# Reading a nanobody interface with dynein light chain roadblock

The starting design was a 125-residue nanobody that sat against its target, dynein light chain roadblock, mainly through its CDR3 loop.

Target sequence: MASEVEDTLKRIQSHRGVIGTIVVNNEGIPIKSTLDNSTSVQYAGLIQQLADKARSVVRDLDPSNDLMFLRMRTKKHEIMVAPDKDFIMIVIQNPTEAQS

Starting nanobody: QVQLVESGGGSVQAGGSLRLSCAASGSTSSLKAMGWFRQAPGKEREGVAALRVESGTTYYADSVKGRFTVSLDNAKNTVYLQMNSLKPEDTALYYCAAVDLGVKDVLNENRFQYWGQGTQVTVSA

Predicted complex (target, then binder):
Amino acid sequence: MASEVEDTLKRIQSHRGVIGTIVVNNEGIPIKSTLDNSTSVQYAGLIQQLADKARSVVRDLDPSNDLMFLRMRTKKHEIMVAPDKDFIMIVIQNPTEAQS
Amino acid sequence: QVQLVESGGGSVQAGGSLRLSCAASGSTSSLKAMGWFRQAPGKEREGVAALRVESGTTYYADSVKGRFTVSLDNAKNTVYLQMNSLKPEDTALYYCAAVDLGVKDVLNENRFQYWGQGTQVTVSA
Repeated sequence: MASEVEDTLKRIQSHRGVIGTIVVNNEGIPIKSTLDNSTSVQYAGLIQQLADKARSVVRDLDPSNDLMFLRMRTKKHEIMVAPDKDFIMIVIQNPTEAQS
Repeated sequence: QVQLVESGGGSVQAGGSLRLSCAASGSTSSLKAMGWFRQAPGKEREGVAALRVESGTTYYADSVKGRFTVSLDNAKNTVYLQMNSLKPEDTALYYCAAVDLGVKDVLNENRFQYWGQGTQVTVSA
């Protein structure tokens, strides 16, 4: 894990409204997380499956294209998923953005 | 949606005690952590005390260990902060906060999603 990834995580984690972050390796294992272990495993597994399907949809629509970013807004959170060659980064945010 | 309302703030002389309350309402069954934060004039907000709802595990800033106790009454959806041996440096606006996600660092304000309006605590020398 390169120090550049850790520096980026620290910046993201310091932003108001970012309530959690998870970095998931190519095997679906959370390798860095601000969340407890059970939450990290649950999110990593489910989000990886969703991202894989989204990537397939993008490629099926246009084989020269690729998924760069997936954003989901739910009733409680906004979840941002950024796939990378070696990792998937998951950021969980307050959907109304921090007020303080 | 969760609403938090603090109460119990006030003025007290050093060495005294106060008990803060924070009543939670709304979708409270999903909450994973609740806690207390404080902000003195000109300073950044800091974590004071927090607990995990499911396990009851408590966490304290070093500056308040042994003097403050955080507790939860699940039946009333109310978290308390018992503050003993108060010092002038404890003077601050105290906020209740909660989150519905299992976060590791429960004393980090960035991890909290719901916030109360704050209650003032003033400790005179």

Residues are numbered sequentially along each chain, not by an antibody scheme. Every structure and effect described here was computed, and none was measured.

The binder's Leu101 rested among target Ile19, Leu35, Tyr43 and Ile92, while its Gly102 and Lys104 paired backbones with target loop residues Asp36 and Thr34. Binder Arg111 hydrogen-bonded to the target backbone at Gln13, Val18 and Ile19. Around target Lys76, His77 and Asn94, the binder's Ser30, Asp100 and Gln113 supplied further hydrogen bonds. All mutations below were in the binder, at position 30 in CDR1 or within CDR3.

## 1. Positions 102, 103 and 104

Once p.Gly102Met, p.Val103Gln and p.Lys104Tyr were introduced, the nanobody was predicted to bind more loosely than the starting design. The backbone pairing survived, and binder Gln103 gained a hydrogen bond to the backbone of target Ile19. Tyrosine, however, lost the lysine's bond to the backbone of target Ser33. That loss may have contributed, but no mutation was isolated.

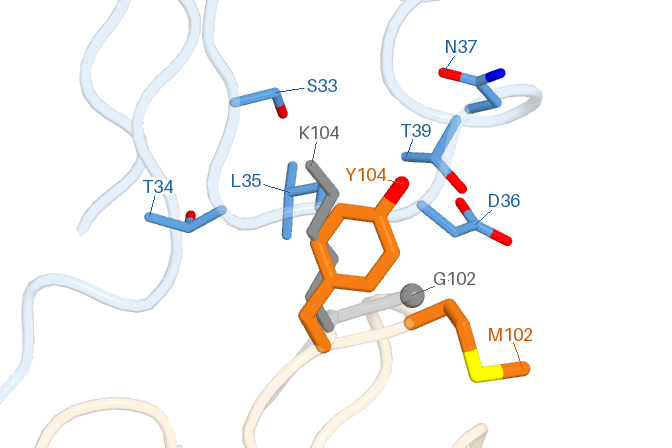
Mutations p.Lys104Tyr and p.Gly102Met beside target Ser33 to Asp36, with old side chains gray, new ones orange and target residues blue. Only one of the repeated predictions is pictured each time, with dashes for its possible hydrogen bonds; only those that persist from model to model count as bonds in the text.

## 2. Positions 30, 105 and 111

For p.Ser30His, p.Asp105Glu and p.Arg111Lys, the model expected binding to fall. Binder position 30 lost its hydrogen bond to target Lys76, and position 105 lost a marginal contact. Binder Lys111 lay against target Ile19 without arginine's backbone bonds. A new salt bridge from binder Asp100 to target Lys76 apparently could not compensate.

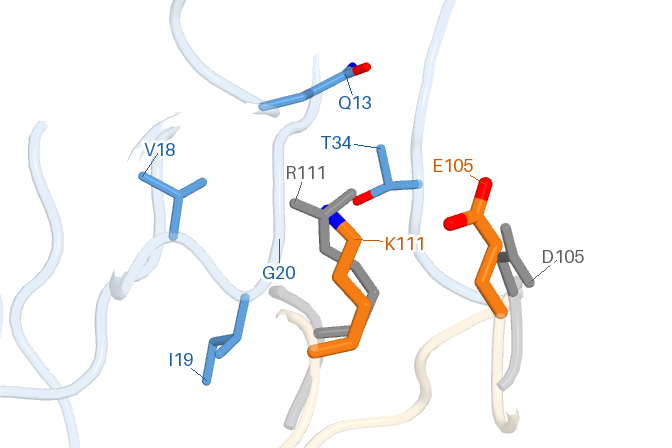
Mutations p.Arg111Lys and p.Asp105Glu with target Gln13, Val18, Ile19 and Thr34.

## 3. Position 111

The p.Arg111Ile variant was predicted to be a worse binder than the running best. Isoleucine touched target Ile19, but a hydrocarbon side chain cannot donate the hydrogen bonds that arginine made to the target backbone. In this design, packing seemed a poor exchange for polar contact.

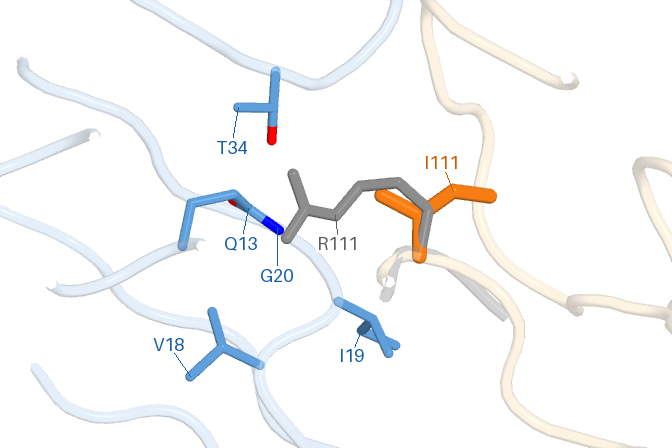
Mutation p.Arg111Ile near target Gln13, Val18 and Ile19.

## 4. Position 113

Carrying p.Gln113Trp, the modelled complex appeared less stable than the running best. The glutamine had hydrogen-bonded with target Lys76, His77 and Asn94, whereas tryptophan only leaned on Asn94. A slender amide probably suited this polar corner better than a bulky ring.

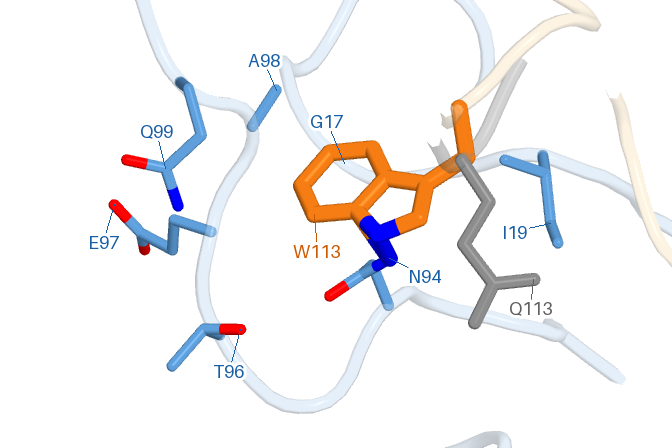
Mutation p.Gln113Trp near target Gly17, Ile19 and Asn94.

## 5. Position 100

With p.Asp100His in place, the nanobody was predicted to bind about as before. Histidine traded a hydrogen bond to target His77 for packing against target Lys76. Binder Leu101 gained contact with target His77, while binder Arg111 lost its bond to target Gln13. These shifts may have cancelled out, and the starting design remained the running best.

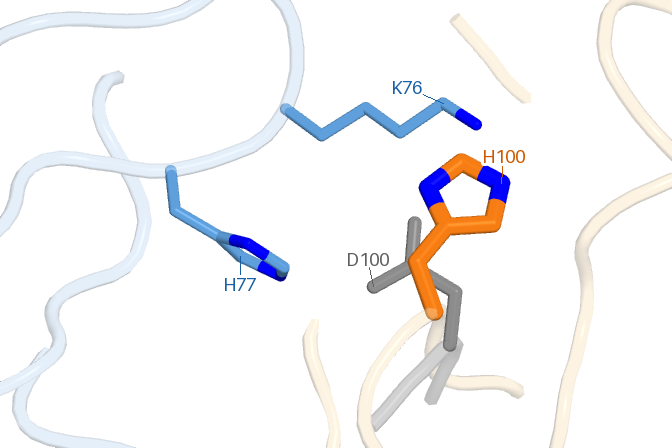
Mutation p.Asp100His beside target Lys76 and His77.

## 6. Position 101

For p.Leu101Asn, the model expected binding to fall sharply. The nanobody could no longer be placed reliably, so no new contacts could be read. Leucine had occupied a largely hydrophobic patch, where a polar amide of similar size would presumably be costly to bury.

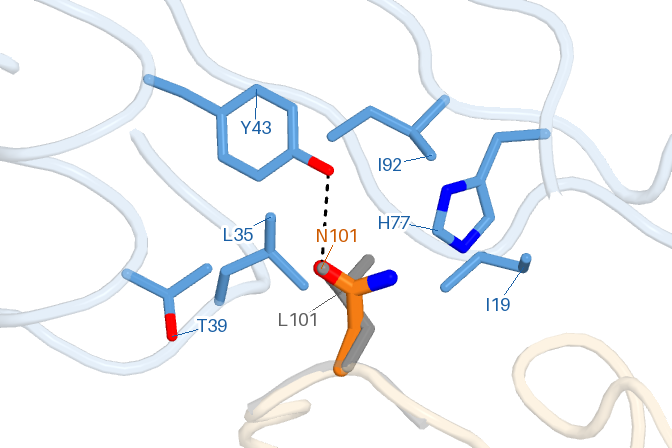
Mutation p.Leu101Asn with target Ile19, Leu35, Tyr43 and Ile92.

## 7. Positions 30, 100 and 112

The variant combining p.Ser30Asp, p.Asp100Leu and p.Phe112Met was predicted to be a better binder than the running best. Binder Asp30 formed a salt bridge with target Lys76, replacing serine's hydrogen bond. Leu100 packed against the same lysine, giving up the bond to target His77, and binder Met112 only grazed the target. Binder Leu101 also reached target Thr39 and His77. The charge pairing was a plausible contributor, though it was not isolated. All three mutations were carried forward.

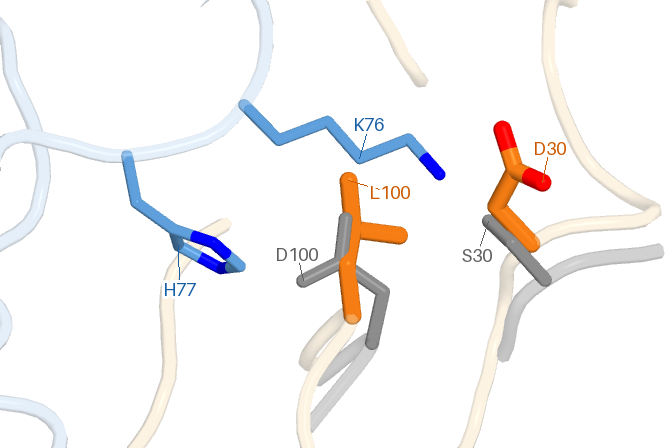
Mutations p.Asp100Leu and p.Ser30Asp beside target Lys76 and His77.

## 8. Position 111

Carrying p.Arg111Thr, the modelled complex appeared about as stable as the new running best. Threonine merely brushed target Ile19, and the bonds to the backbone of target Gln13 and Val18 disappeared. The contacts did not explain why this was tolerated when isoleucine, in the earlier background, was not. Arginine was retained.

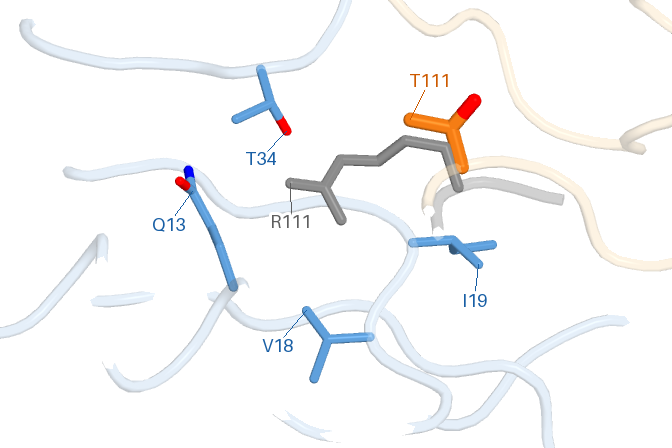
Mutation p.Arg111Thr near target Gln13, Val18 and Ile19.

## 9. Position 112

Once p.Met112Leu was made, predicted binding stayed much the same. Methionine had scarcely reached target Asn94, and leucine made no lasting contact, suggesting that this position contributed little directly. Methionine stayed.

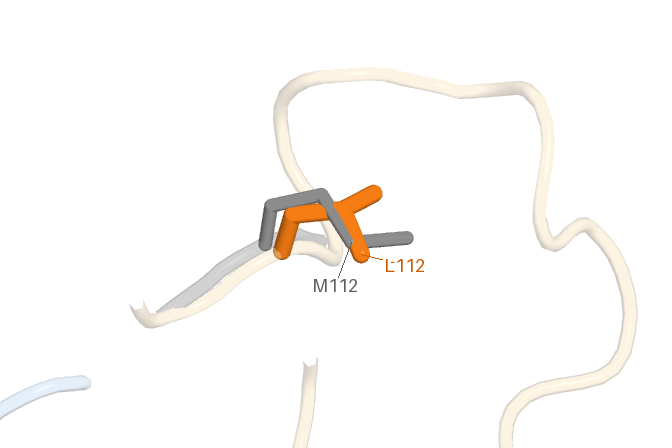
Mutation p.Met112Leu, with no target residue close enough to be drawn.

## 10. Positions 100, 102 and 104

For p.Leu100Thr, p.Gly102Phe and p.Lys104Ala, the model expected a large drop in binding. Binder Thr100 hydrogen-bonded to target His77, and the backbone pairing persisted. Alanine, though, lost the lysine's bond to target Ser33 and its packing against target Thr34, while binder Leu101 lost touch with target Thr39 and Tyr43. Shortening the lysine may have been costly, but the effects could not be separated.

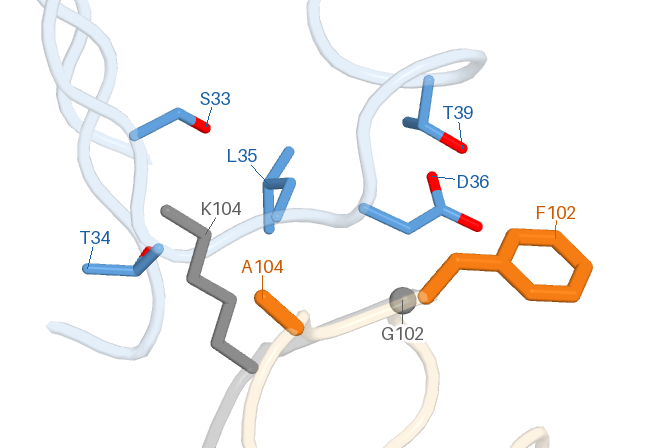
Mutations p.Lys104Ala and p.Gly102Phe along target Ser33 to Asp36.

## 11. Positions 101, 102 and 103

The variant with p.Leu101Ile, p.Gly102Ser and p.Val103Ser was a worse predicted binder than the running best. Isoleucine kept all of leucine's partners, and binder Ser102 added a hydrogen bond to target Asp36. Binder Ser103 lost valine's packing against target Leu35. That loss, or the different branching of isoleucine, may have outweighed the new bond.

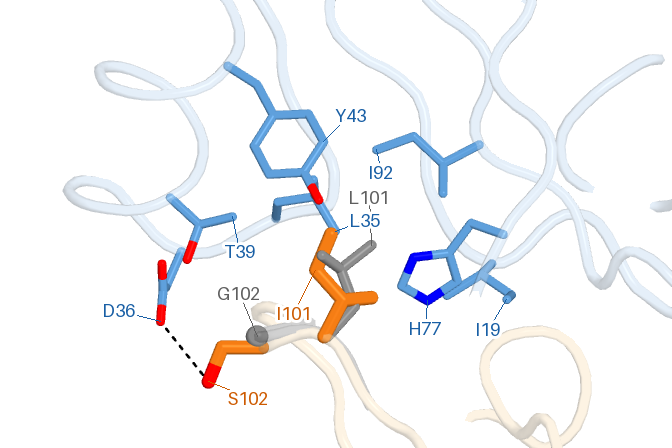
Mutations p.Leu101Ile and p.Gly102Ser with target Ile19, Leu35, Asp36 and Tyr43.

## 12. Position 109

Carrying p.Glu109Arg, the modelled complex looked about as stable as the running best. Reversing the charge removed a salt bridge to target Arg16, and the new arginine found no steady partner. The bridge was perhaps worth little, as is common when water competes for both charges. The mutation was not kept.

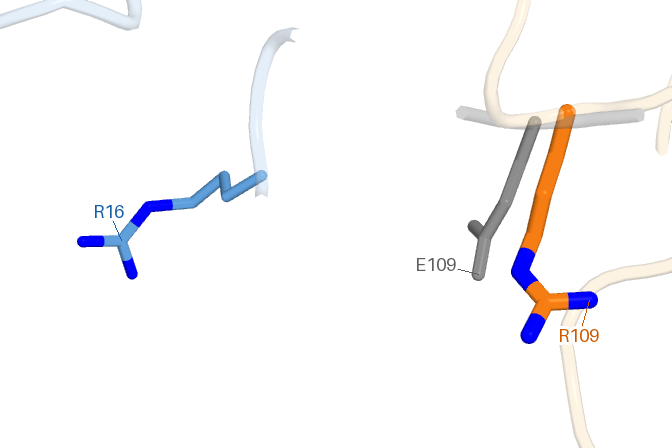
Mutation p.Glu109Arg near target Arg16.

## 13. Positions 30, 101 and 111

Once p.Asp30Phe, p.Leu101Tyr and p.Arg111Lys were introduced, the nanobody was predicted to bind far more loosely. No trustworthy arrangement of the complex emerged. The mutations had removed the charge facing target Lys76, enlarged the residue in the hydrophobic patch and replaced the arginine that bonded to the target backbone. Any of these could have contributed.

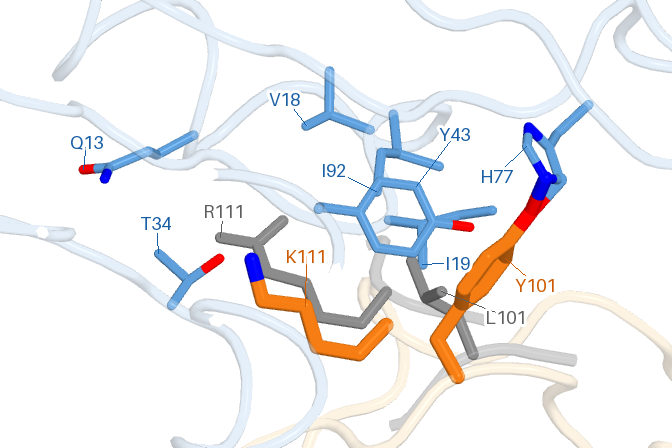
Mutations p.Leu101Tyr and p.Arg111Lys with target Gln13, Ile19, Tyr43 and Ile92.

## 14. Position 30

For p.Asp30Glu, the model expected binding to hold. Glutamate preserved both the salt bridge and the packing with target Lys76, whose flexible side chain could presumably accommodate either length of acid. Aspartate stayed.

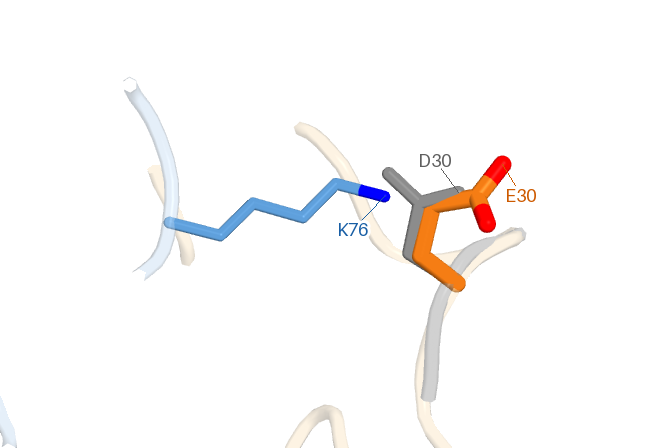
Mutation p.Asp30Glu beside target Lys76.

## 15. Position 102

The p.Gly102Arg variant was predicted to be a better binder than the running best. Arginine kept glycine's backbone bond to target Asp36 and added packing against it. No salt bridge appeared, although a positive charge near that acid may have helped. Methionine had packed there too in design 1, but its companion mutations obscured any effect. Arg102 was carried forward.

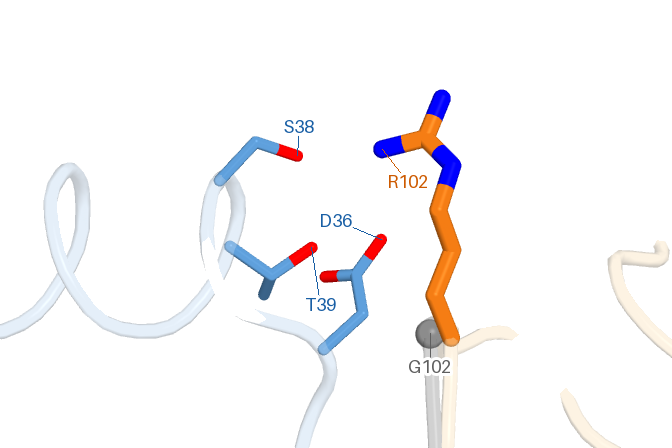
Mutation p.Gly102Arg beside target Asp36, Ser38 and Thr39.

## 16. Position 111

Carrying p.Arg111His, the modelled complex appeared less stable than the running best. Histidine lay against target Thr34 and made none of arginine's backbone bonds. Since threonine had shed those bonds without penalty, other changes may have mattered: binder Leu101 lost its packing with target Tyr43, as did binder Val103 with target Leu35.

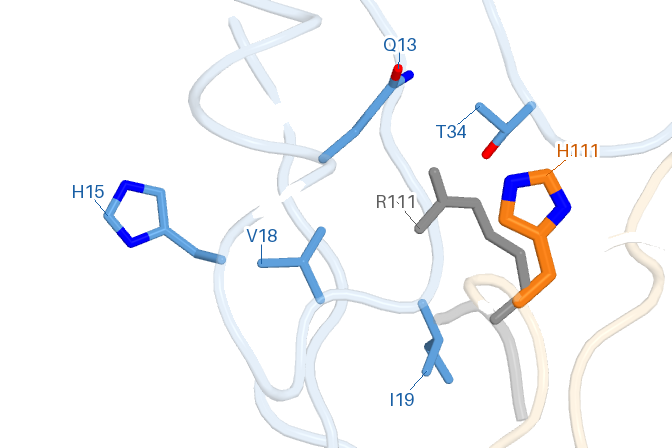
Mutation p.Arg111His near target Gln13, Val18, Ile19 and Thr34.

## 17. Positions 30, 102 and 111

With p.Asp30Glu, p.Arg102Asn and p.Arg111Trp in place, the nanobody was predicted to bind more loosely. Glutamate kept the salt bridge and had been neutral alone, which pointed to the other mutations. Asparagine lost the packing against target Asp36, while tryptophan covered target Gln13, Ile19 and Thr34 without hydrogen bonds. Binder Leu101 and Val103 lost the same contacts as in design 16.

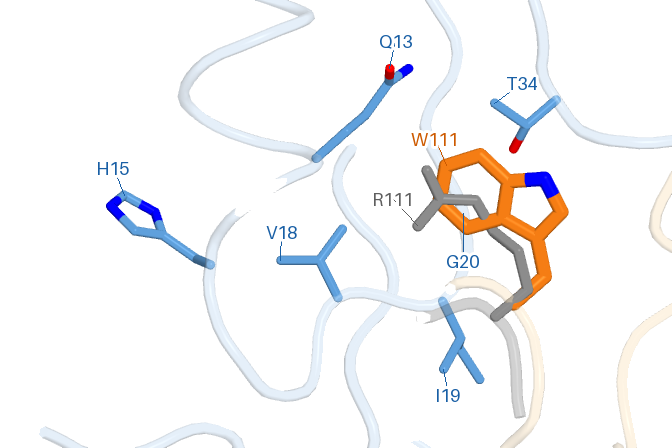
Mutation p.Arg111Trp near target Gln13, Ile19 and Thr34.

## 18. Position 100

For p.Leu100Asp, the model expected binding to rise. The restored aspartate hydrogen-bonded to target His77 and packed against it, although binder Gln113 lost its own bond there. Histidine had matched aspartate earlier without that hydrogen bond, so the site may simply have favored polar residues over leucine. The reversion was kept, and it suggested that design 7 had improved despite its leucine.

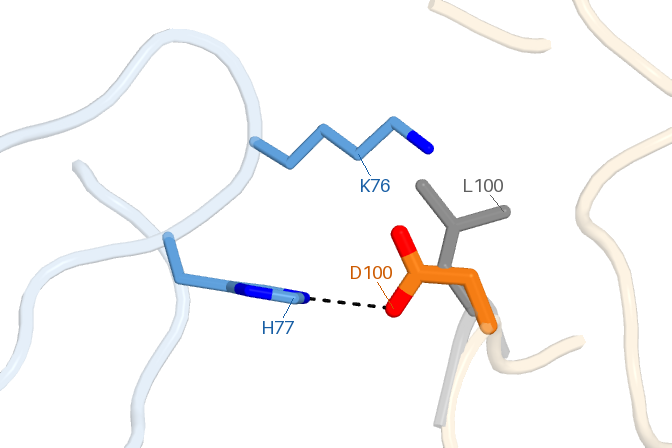
Mutation p.Leu100Asp beside target Lys76 and His77.

## The final design and what the target wants

Design 18 was the overall best, predicted to bind far better than the start. It retained p.Ser30Asp, p.Gly102Arg and p.Phe112Met, and its interface was modelled with confidence.

Final nanobody: QVQLVESGGGSVQAGGSLRLSCAASGSTSDLKAMGWFRQAPGKEREGVAALRVESGTTYYADSVKGRFTVSLDNAKNTVYLQMNSLKPEDTALYYCAAVDLRVKDVLNENRMQYWGQGTQVTVSA

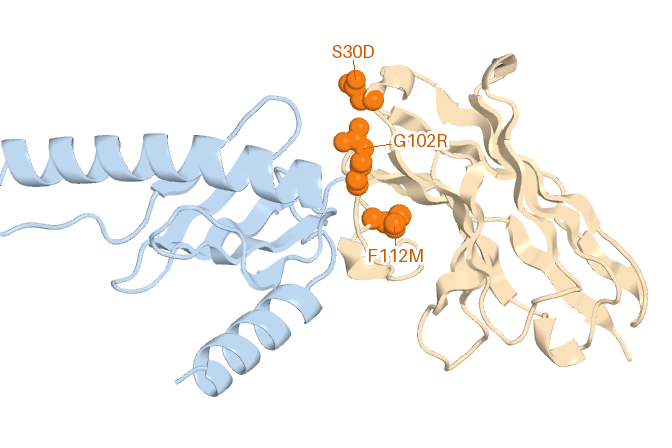
The whole final complex, with the target pale blue, the binder pale orange and side chains differing from the start as orange spheres.

The predictions favored a CDR3 anchored by leucine at position 101, against target Ile19, Tyr43, His77 and Ile92. Beside it, they favored backbone pairing with target Thr34 and Asp36, with arginine at binder position 102. Binder Val103 and Lys104 looked worth keeping, although they were changed only in combinations. Around target Lys76 and His77, the preferred binder had an acid at 30, aspartate at 100 and glutamine at 113.

Arginine was the safest choice at binder position 111, where threonine was tolerated but isoleucine and histidine were not. Positions 109 and 112 tolerated the single mutations tried. The predictions argued against tryptophan at 113 and, most strongly among single mutations, against polar asparagine in place of the hydrophobic anchor at 101.